Substitutions in a minibinder against a fungal peptidylprolyl isomerase

The target is a peptidylprolyl isomerase from Dikarya.

Target sequence: MRSFIPAVIISLAAFAVAKEEAPTDLHIETTFMPEDCKVKAKAGDKIKVHYTGTLFDTGVQFDSSIPRGNPLPLTLGVGQVIKGWDQGLLDMCVGEHRKLTIPAFLAYGERGAGGVIPPNAALVFTTELVSLDSKSPSSDEL

Starting minibinder sequence: EDLYDSIRERIREFKKEVGEDEEMKEALEEFEEELEKIESGELKDENPFDLLILFNVLVKEYKENQ

Co-folded model of the target and the binder:
């Protein structure tokens, strides 16, 4: 009578195996590097980035700056954004594109974000550094 | 222009777009209040990018229902 249960289990297992496992640490992949990179983003820099964010588990897009046409301004490395961004955008060249795969603890953790991002969700961001306004060199510190 | 100013300006512009929709105006005022609490440090474990994401979803849903 239960000789067909193995076939059902195999089908469920095949579905589960096709799903990528959530990342355990920040993964940074450069998807485009400009030929000329004279200045790289560092902590304290004012940057503008284009981004598209999707849930890792589902691929559902929850936000993007691209349709709005205006890159997001932020100060890097000061906690204005999720930790995965403050870490994953360091050393970007103007014009560089990155794919950031961010574990939940470097994003929104167990809390999530207002039902848009569920608890313990890993995130994927594609990013482009549009502009970089580095702090003045040490001359202001004399 | 920093991120807080960018978010504040976007909320202000969207408030003009929604006009006399009282429920939406109340929601946008709550976003402004939350942003101020994050900016002042009253909400220490929050960041403004989280709020921006929720605001962007609200705008999208509003425009889709027009």
């Amino acid at each position: 009578m239960r000789s067909f249960i193995p076939a059902v289990i195999i089908s469920l297992a095949a579905f589960a195996v096709a799903k990528e496992e959530a990342p355990t640490d920040l993964h940074i992949e450069t998807t485009f590097m400009p030929e000329d990179c004279k200045v790289k983003a560092k902590a304290g820099d004012k940057i503008k980035v284009h981004y598209t964010g999707t849930l890792f588990d589902t691929g559902v897009q929850f936000d993007s700056s691209i349709p709005r046409g205006n890159p997001l301004p932020l100060t890097l490395g000061v906690g204005q954004v999720i930790k995965g961004w403050d870490q994953g955008l360091l050393d970007m060249c103007v014009g560089e594109h990155r794919k950031l795969t961010i574990p939940a603890f470097l994003a929104y953790g167990e809390r999530g974000a207002g039902g848009v991002i569920p608890p313990n969700a890993a995130l994927v961001f594609t990013t482009e550094l549009v502009s970089l306004d580095s702090k003045s060199p040490s001359s202001d510190e004399l | 222009e920093d991120l807080y100013d960018s978010i504040r300006e976007r909320i202000r512009e969207f408030k003009k777009e929604v006009g006399e929709d009282e429920e939406m105006k109340e929601a946008l005022e709550e976003f402004e209040e939350e942003l101020e609490k994050i900016e002042s440090g009253e909400l220490k474990d929050e960041n403004p990018f989280d709020l921006l994401i929720l605001f962007n979803v609200l705008v999208k849903e509003y425009k889709e229902n027009q």

Every structure here is a prediction, and every statement about binding is inferred from those structures, with nothing measured.

The first variant carries L3T, in the binder's first helix, and is expected to be a much weaker binder than the starting design. The binder's Leu3 lies against the target's Leu72, Leu74 and Gln80. Threonine hydrogen-bonds to Gln80 and the Pro73 backbone but loses both leucines, and the new bonds probably cannot repay that hydrophobic contact. Farther away, a salt bridge to the target's Arg111 and a hydrogen bond to its Tyr108 also disappear.

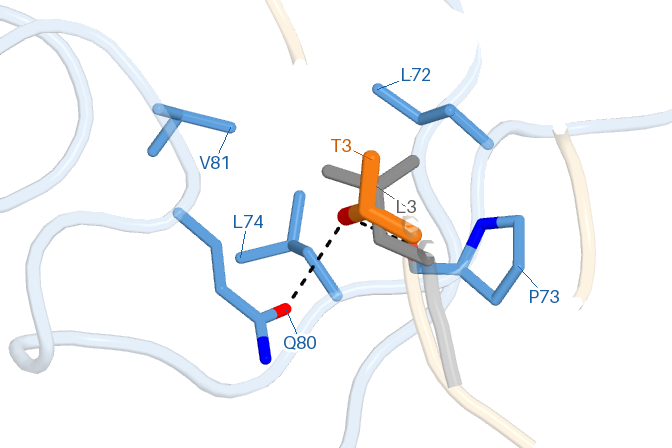
L3T beside the target's Leu72, Pro73, Leu74 and Gln80, with the old side chain in gray, the new one in orange and target residues in blue. Here and below, any dashes link polar atoms that lie close in one sampled model; the discussion ignores those that don't recur across predictions.

With N47V, F49Y and L54T together, the modelled interaction gets weaker. The binder's Phe49, near the start of its third helix, sits in a pocket formed by the target's Tyr51, Leu72, Val81, Trp85 and Phe125. Tyrosine hydrogen-bonds to the target's Asp63 but loses Trp85 and Phe125, suggesting that its hydroxyl changes how the ring sits. In the preceding binder loop, Val47 adds a contact with the target's Gly79, while Thr54 in the helix gives up the target's Gly114. The pocket change is a plausible cause, though it is not isolated here.

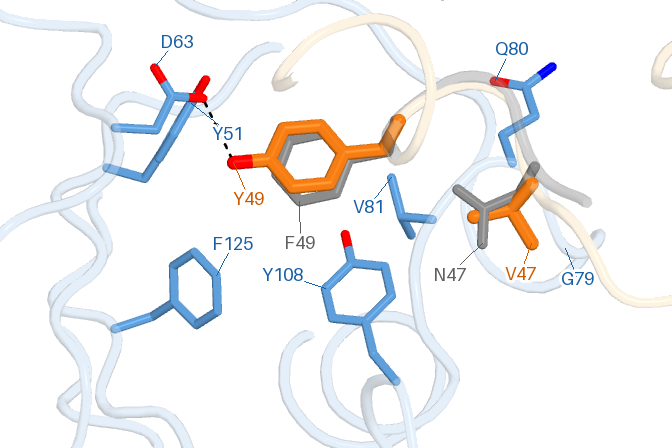
F49Y and N47V among the target's Tyr51, Asp63, Gly79, Gln80, Val81 and Phe125.

The combination of D2F, Y4H and F49M is also expected to be a weaker binder than the start. The binder's Met49 retains the target's Val81, Trp85 and Phe125 and adds Ile82, but lets go of Tyr51 and Leu72. A flexible chain may fill this pocket less well than a flat ring. Near the binder's N-terminus, Phe2 gains packing on the target's Lys46, Pro73 and Leu74, and His4 loses a marginal contact with its Gln80.

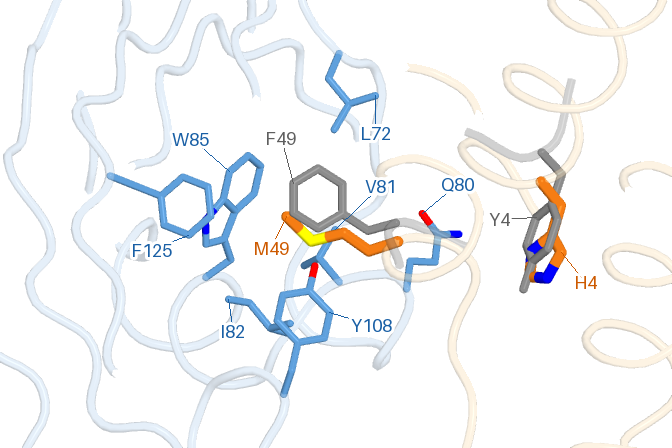
F49M and Y4H with the target's Leu72, Gln80, Val81, Ile82, Trp85 and Phe125.

S6H, in the first helix, makes the modelled interaction stronger, and this variant becomes the best design so far. Serine and histidine both rest on the target's Pro73. An imidazole ring could cover more of the proline, but the contacts do not really explain the gain, particularly as the binder's Leu52 slips off the target's Leu72.

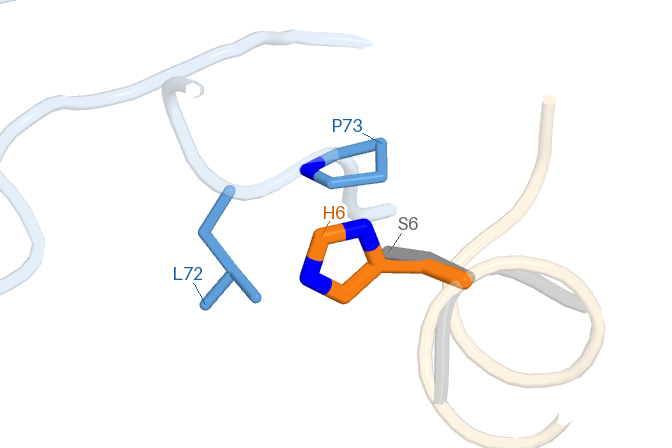
S6H next to the target's Leu72 and Pro73.

Adding I53D and N56Y to the His6 design is expected to give a much weaker binder. Both positions lie in the third helix. The binder's Ile53 packs against the target's Phe62 and Asp63, whereas aspartate abandons that packing and brings a negative charge close to Asp63, although it does hydrogen-bond to the target's Tyr108. The binder's Tyr56 trades the asparagine's hydrogen bond to Asp63 for bonding and packing with the target's Arg68. Charge repulsion and lost packing could each contribute.

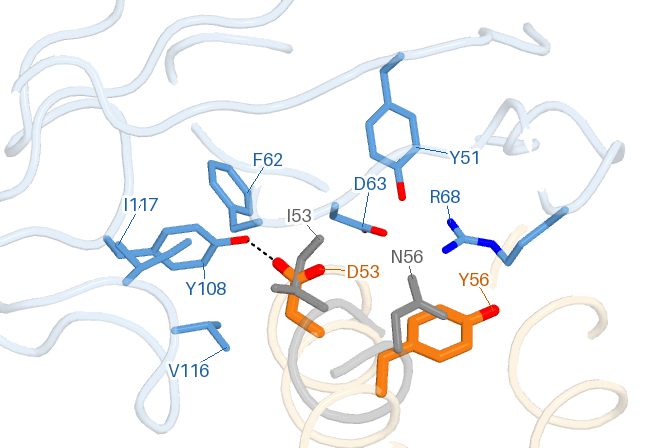
I53D and N56Y near the target's Phe62, Asp63, Arg68 and Tyr108.

Next come L3A, E46R and P48I, and the modelled interaction gets much weaker than in the best design so far. The binder's Ala3 is too short to keep leucine's packing on the target's Leu72 and Gln80. In the binder's loop, Arg46 turns a salt bridge with the target's Arg111 into a meeting of like charges. Ile48, at the start of the third helix, packs on the target's Leu72 and Val81 and takes over the backbone hydrogen bond to Gln80 from the binder's Phe49, which also loses the target's Tyr51. With so much disturbed, no single substitution can be blamed.

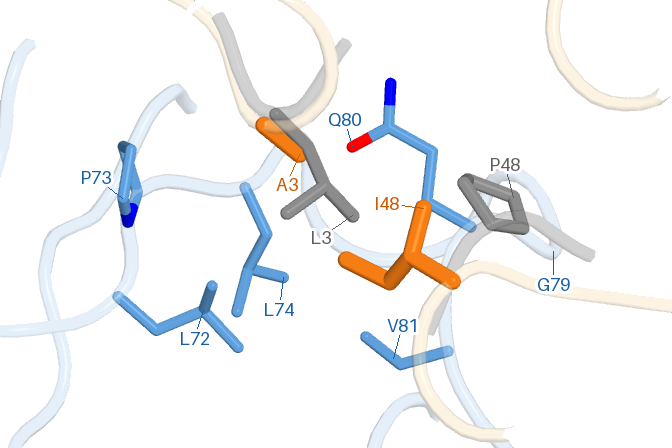
L3A and P48I with the target's Leu72, Pro73, Leu74, Gln80 and Val81.

L3S on its own is expected to be a much weaker binder than the His6 design. Like threonine, serine hydrogen-bonds to the target's Gln80 and Pro73 backbone while giving up Leu72. The binder's His6 and Leu52 both pick up contact with that leucine, apparently without making up the difference. Two separate substitutions now suggest that a small polar residue is a poor exchange for a bulky hydrophobic one here.

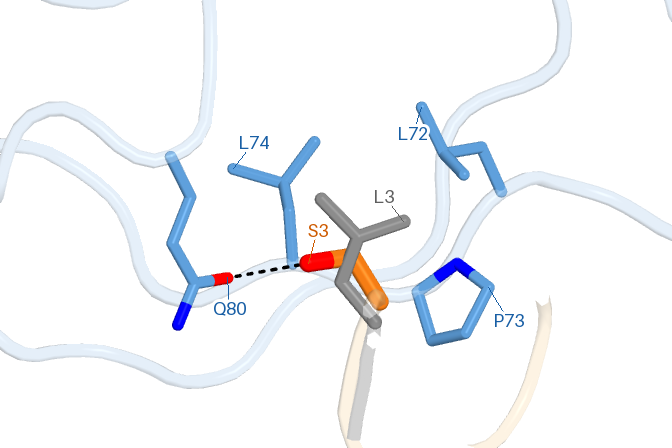
L3S beside the target's Leu72, Pro73, Leu74 and Gln80.

When F49L is the only substitution, the modelled interaction gets much weaker. The binder's Leu49 keeps the backbone hydrogen bond to the target's Gln80 and touches Val81, Ile82 and Trp85, but no longer reaches Tyr51, Leu72 or Phe125. This isolates position 49 and implies that hydrophobicity alone is insufficient. The pocket seems to need the size and shape of the phenyl ring.

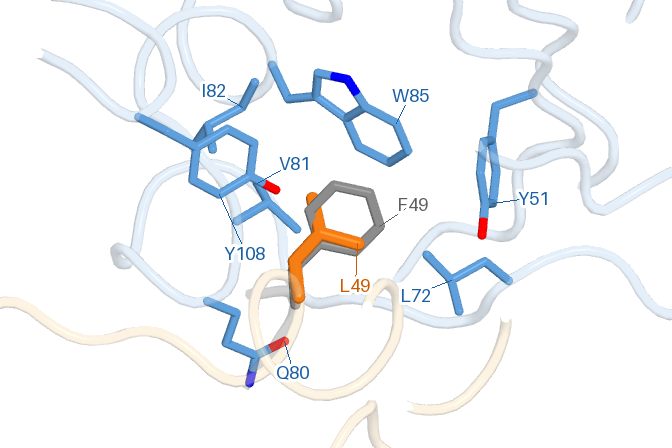
F49L among the target's Tyr51, Leu72, Gln80, Val81, Ile82 and Trp85.

The variant with L3I and D50E is expected to be a stronger binder, and both substitutions join His6 in the best design so far. The binder's Ile3 preserves the packing on the target's Leu72 and Gln80. In the third helix, Glu50 keeps the aspartate's contact with the target's Tyr108 and salt bridge to Arg111, and its longer chain also reaches Ala113. The binder's Leu52 and Leu54 gain the target's Leu72 and Val116 respectively, while its Glu46 loses a salt bridge to Arg111. Extra packing may explain the gain, but the credit belongs to the pair.

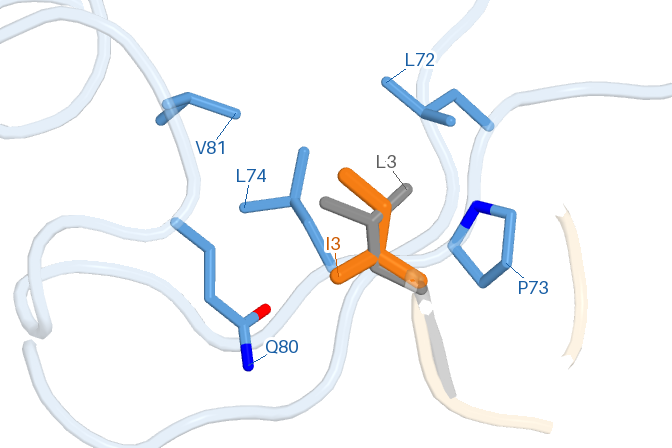
L3I with the target's Leu72, Pro73, Leu74, Gln80 and Val81.

D45T leaves the modelled interaction essentially unchanged and is not kept. The binder's Asp45 lies in a loop with no stable contact to the target, and threonine only grazes the target's Arg111, so there seems to be little at stake.

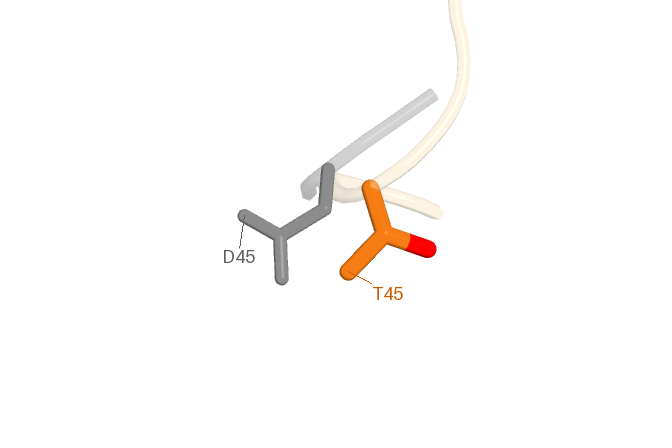
D45T, with no target residue near enough to be drawn.

With L52D, L54I and K60R, all in the third helix, predicted binding is again about the same, and the best design so far stands. The binder's Asp52 gives up packing on the target's Leu72, Ile54 shifts from the target's Val116 to Gly114, and Arg60 just brushes its Phe62 and Asp63. Unless the effects cancel, Leu52 contributes little, which would fit the way its contact comes and goes among variants.

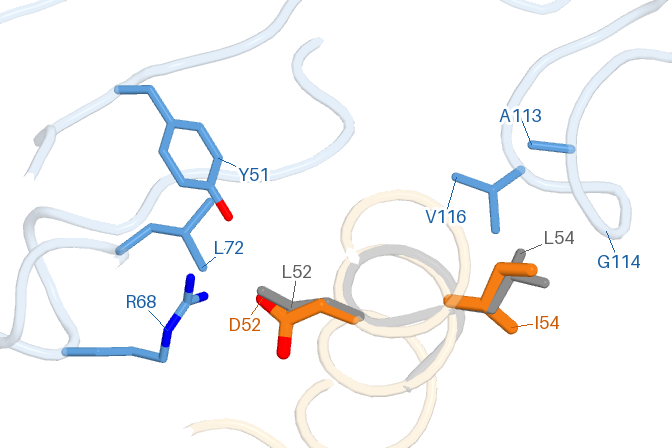
L54I and L52D near the target's Tyr51, Arg68, Leu72, Gly114 and Val116.

Combining Y4F with L54I and K60R yields a variant expected to bind about as well as the best design so far, and it too is set aside. The binder's Phe4, like the tyrosine, hardly meets the target's Gln80. Ile54 exchanges the target's Val116 for Ala113 and Gly114, and Arg60, replacing a lysine with no lasting contact, hydrogen-bonds to the target's Phe62 backbone. A bond at the edge of the interface may be worth little because water competes for it.

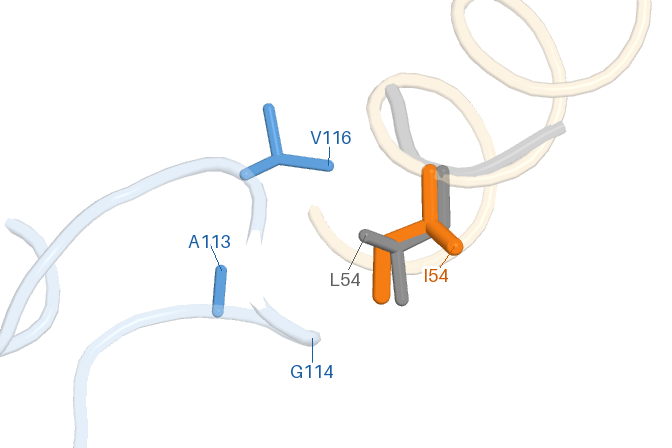
L54I beside the target's Ala113, Gly114 and Val116.

The modelled interaction becomes much weaker with E1P, R10Y and F49Y. The binder's Tyr49 loses the target's Tyr51, Trp85 and Phe125 and turns toward Leu74 and Gln80, hydrogen-bonding to Gln80 and the Pro73 backbone. It appears to displace the binder's Ile3, which loses the target's Leu72 and Gln80. In the first helix, Tyr10 replaces a like-charge approach to the target's Arg68 with packing, which looks helpful, but any benefit is hidden in this combination. The binder's Pro1 remains peripheral.

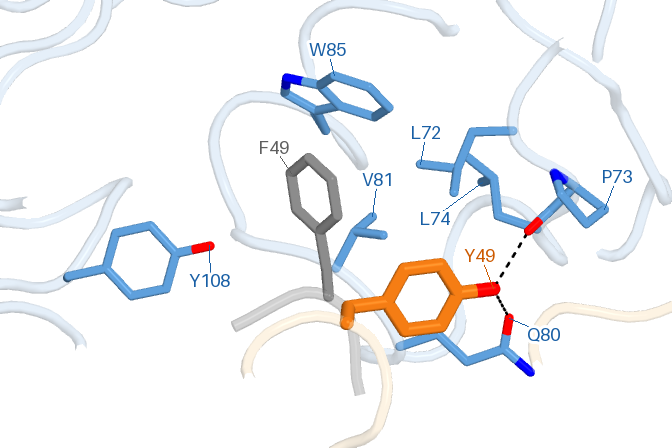
F49Y with the target's Leu72, Pro73, Leu74, Gln80, Val81 and Trp85.

Pairing F49Y with V57S is expected to make a weaker binder than the best design so far. Tyr49 takes up the same shifted position, and the binder's Ile3 again loses its packing. Farther along the third helix, Ser57 retains only a trace of valine's contact with the target's Val116. Tyrosine is never tested alone, but all three variants containing it lose the target's Trp85 and Phe125, suggesting that this part of the pocket does not welcome a hydroxyl.

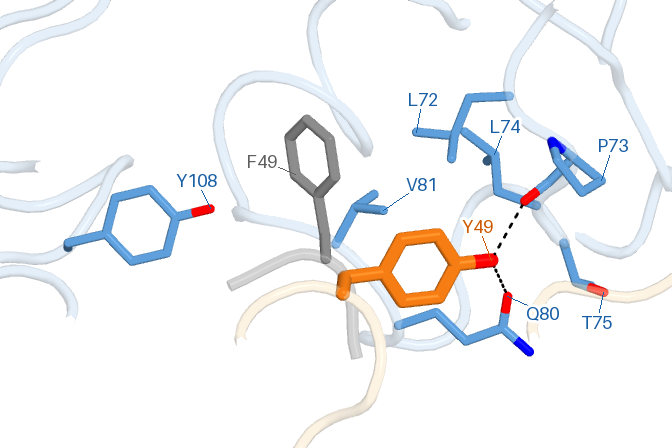
F49Y near the target's Leu72, Pro73, Leu74, Gln80 and Val81.

D2T and E29K make no appreciable difference to the modelled interaction, and neither is carried forward. Binder position 2 only skims the target's Pro73 with either side chain, and position 29, in the second helix, has no steady contact with the target. The binder's His6 gains the target's Asn70 and Leu72, and its Arg10 packs on Arg68, without evident benefit.

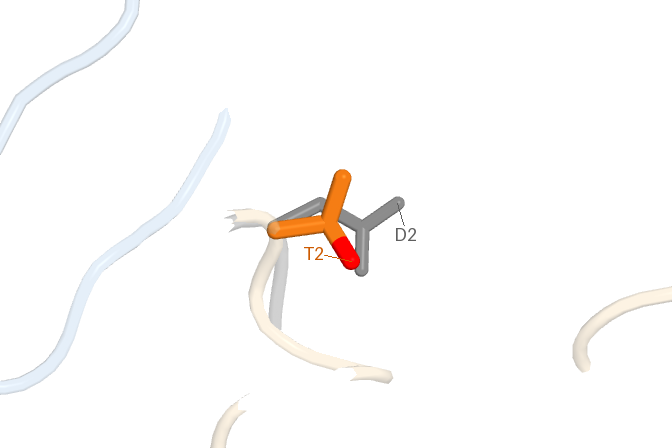
D2T, with no target residue within drawing range.

The variant carrying E9R, E39Q and N47I is expected to be a stronger binder, and all three substitutions are kept. Binder positions 9 and 39, in the first and second helices, have no persistent target contact before or after. In the loop, Ile47 keeps the asparagine's contacts with the target's Gln80 and Val81 and extends to Ile82, while the binder's Ile3 gains the target's Leu74. Better hydrophobic coverage is the likeliest explanation, although the other two substitutions make the binder less negative and may also matter.

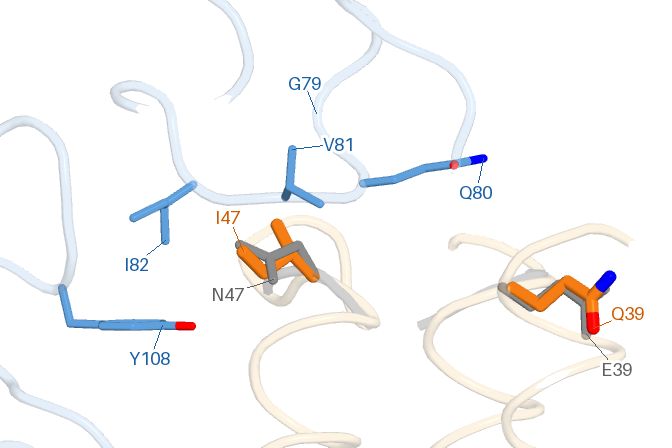
N47I and E39Q, with the target's Gly79, Gln80, Val81, Ile82 and Tyr108.

This variant is the best design overall, combining L3I, S6H, E9R, E39Q, N47I and D50E. Its interface is predicted with confidence, and it is expected to be a much stronger binder than the starting design.

Final minibinder sequence: EDIYDHIRRRIREFKKEVGEDEEMKEALEEFEEELEKIQSGELKDEIPFELLILFNVLVKEYKENQ

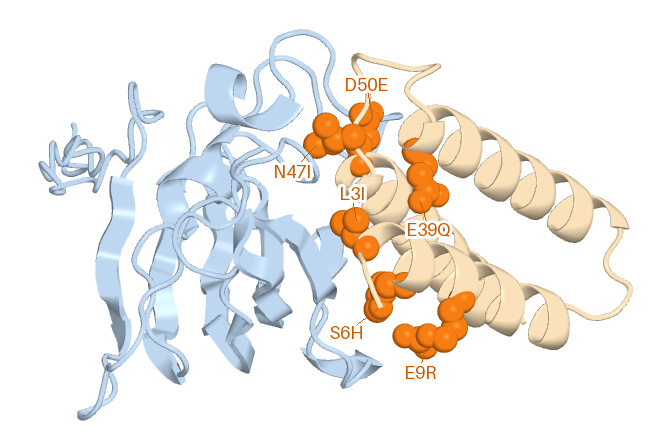
The whole final complex, with the target in pale blue, the binder in pale orange and the side chains that differ from the start as orange spheres.

Against this target, the predictions most clearly favor two hydrophobic anchors on the binder. One is phenylalanine at position 49, filling the pocket of the target's Tyr51, Leu72, Val81, Trp85 and Phe125, with its backbone bonded to Gln80. The other is isoleucine or leucine at position 3, against the target's Leu72, Leu74 and Gln80. Histidine at binder position 6 is preferred to serine over the target's Pro73.

On evidence from combined substitutions, the predictions also favor isoleucine at binder position 47 over the target's Val81 and Ile82, and glutamate at 50 by its Tyr108 and Arg111. The same kind of evidence supports keeping the binder's Ile53 on the target's Phe62, Asn56 bonded to its Asp63, and Val57 on its Val116. They argue against small or polar residues at binder position 3, against leucine and probably methionine or tyrosine at 49, and more tentatively against like charges beside the target's Asp63 or Arg111. Throughout, new hydrogen bonds do not make up for lost packing at the two anchors in the modelled interaction.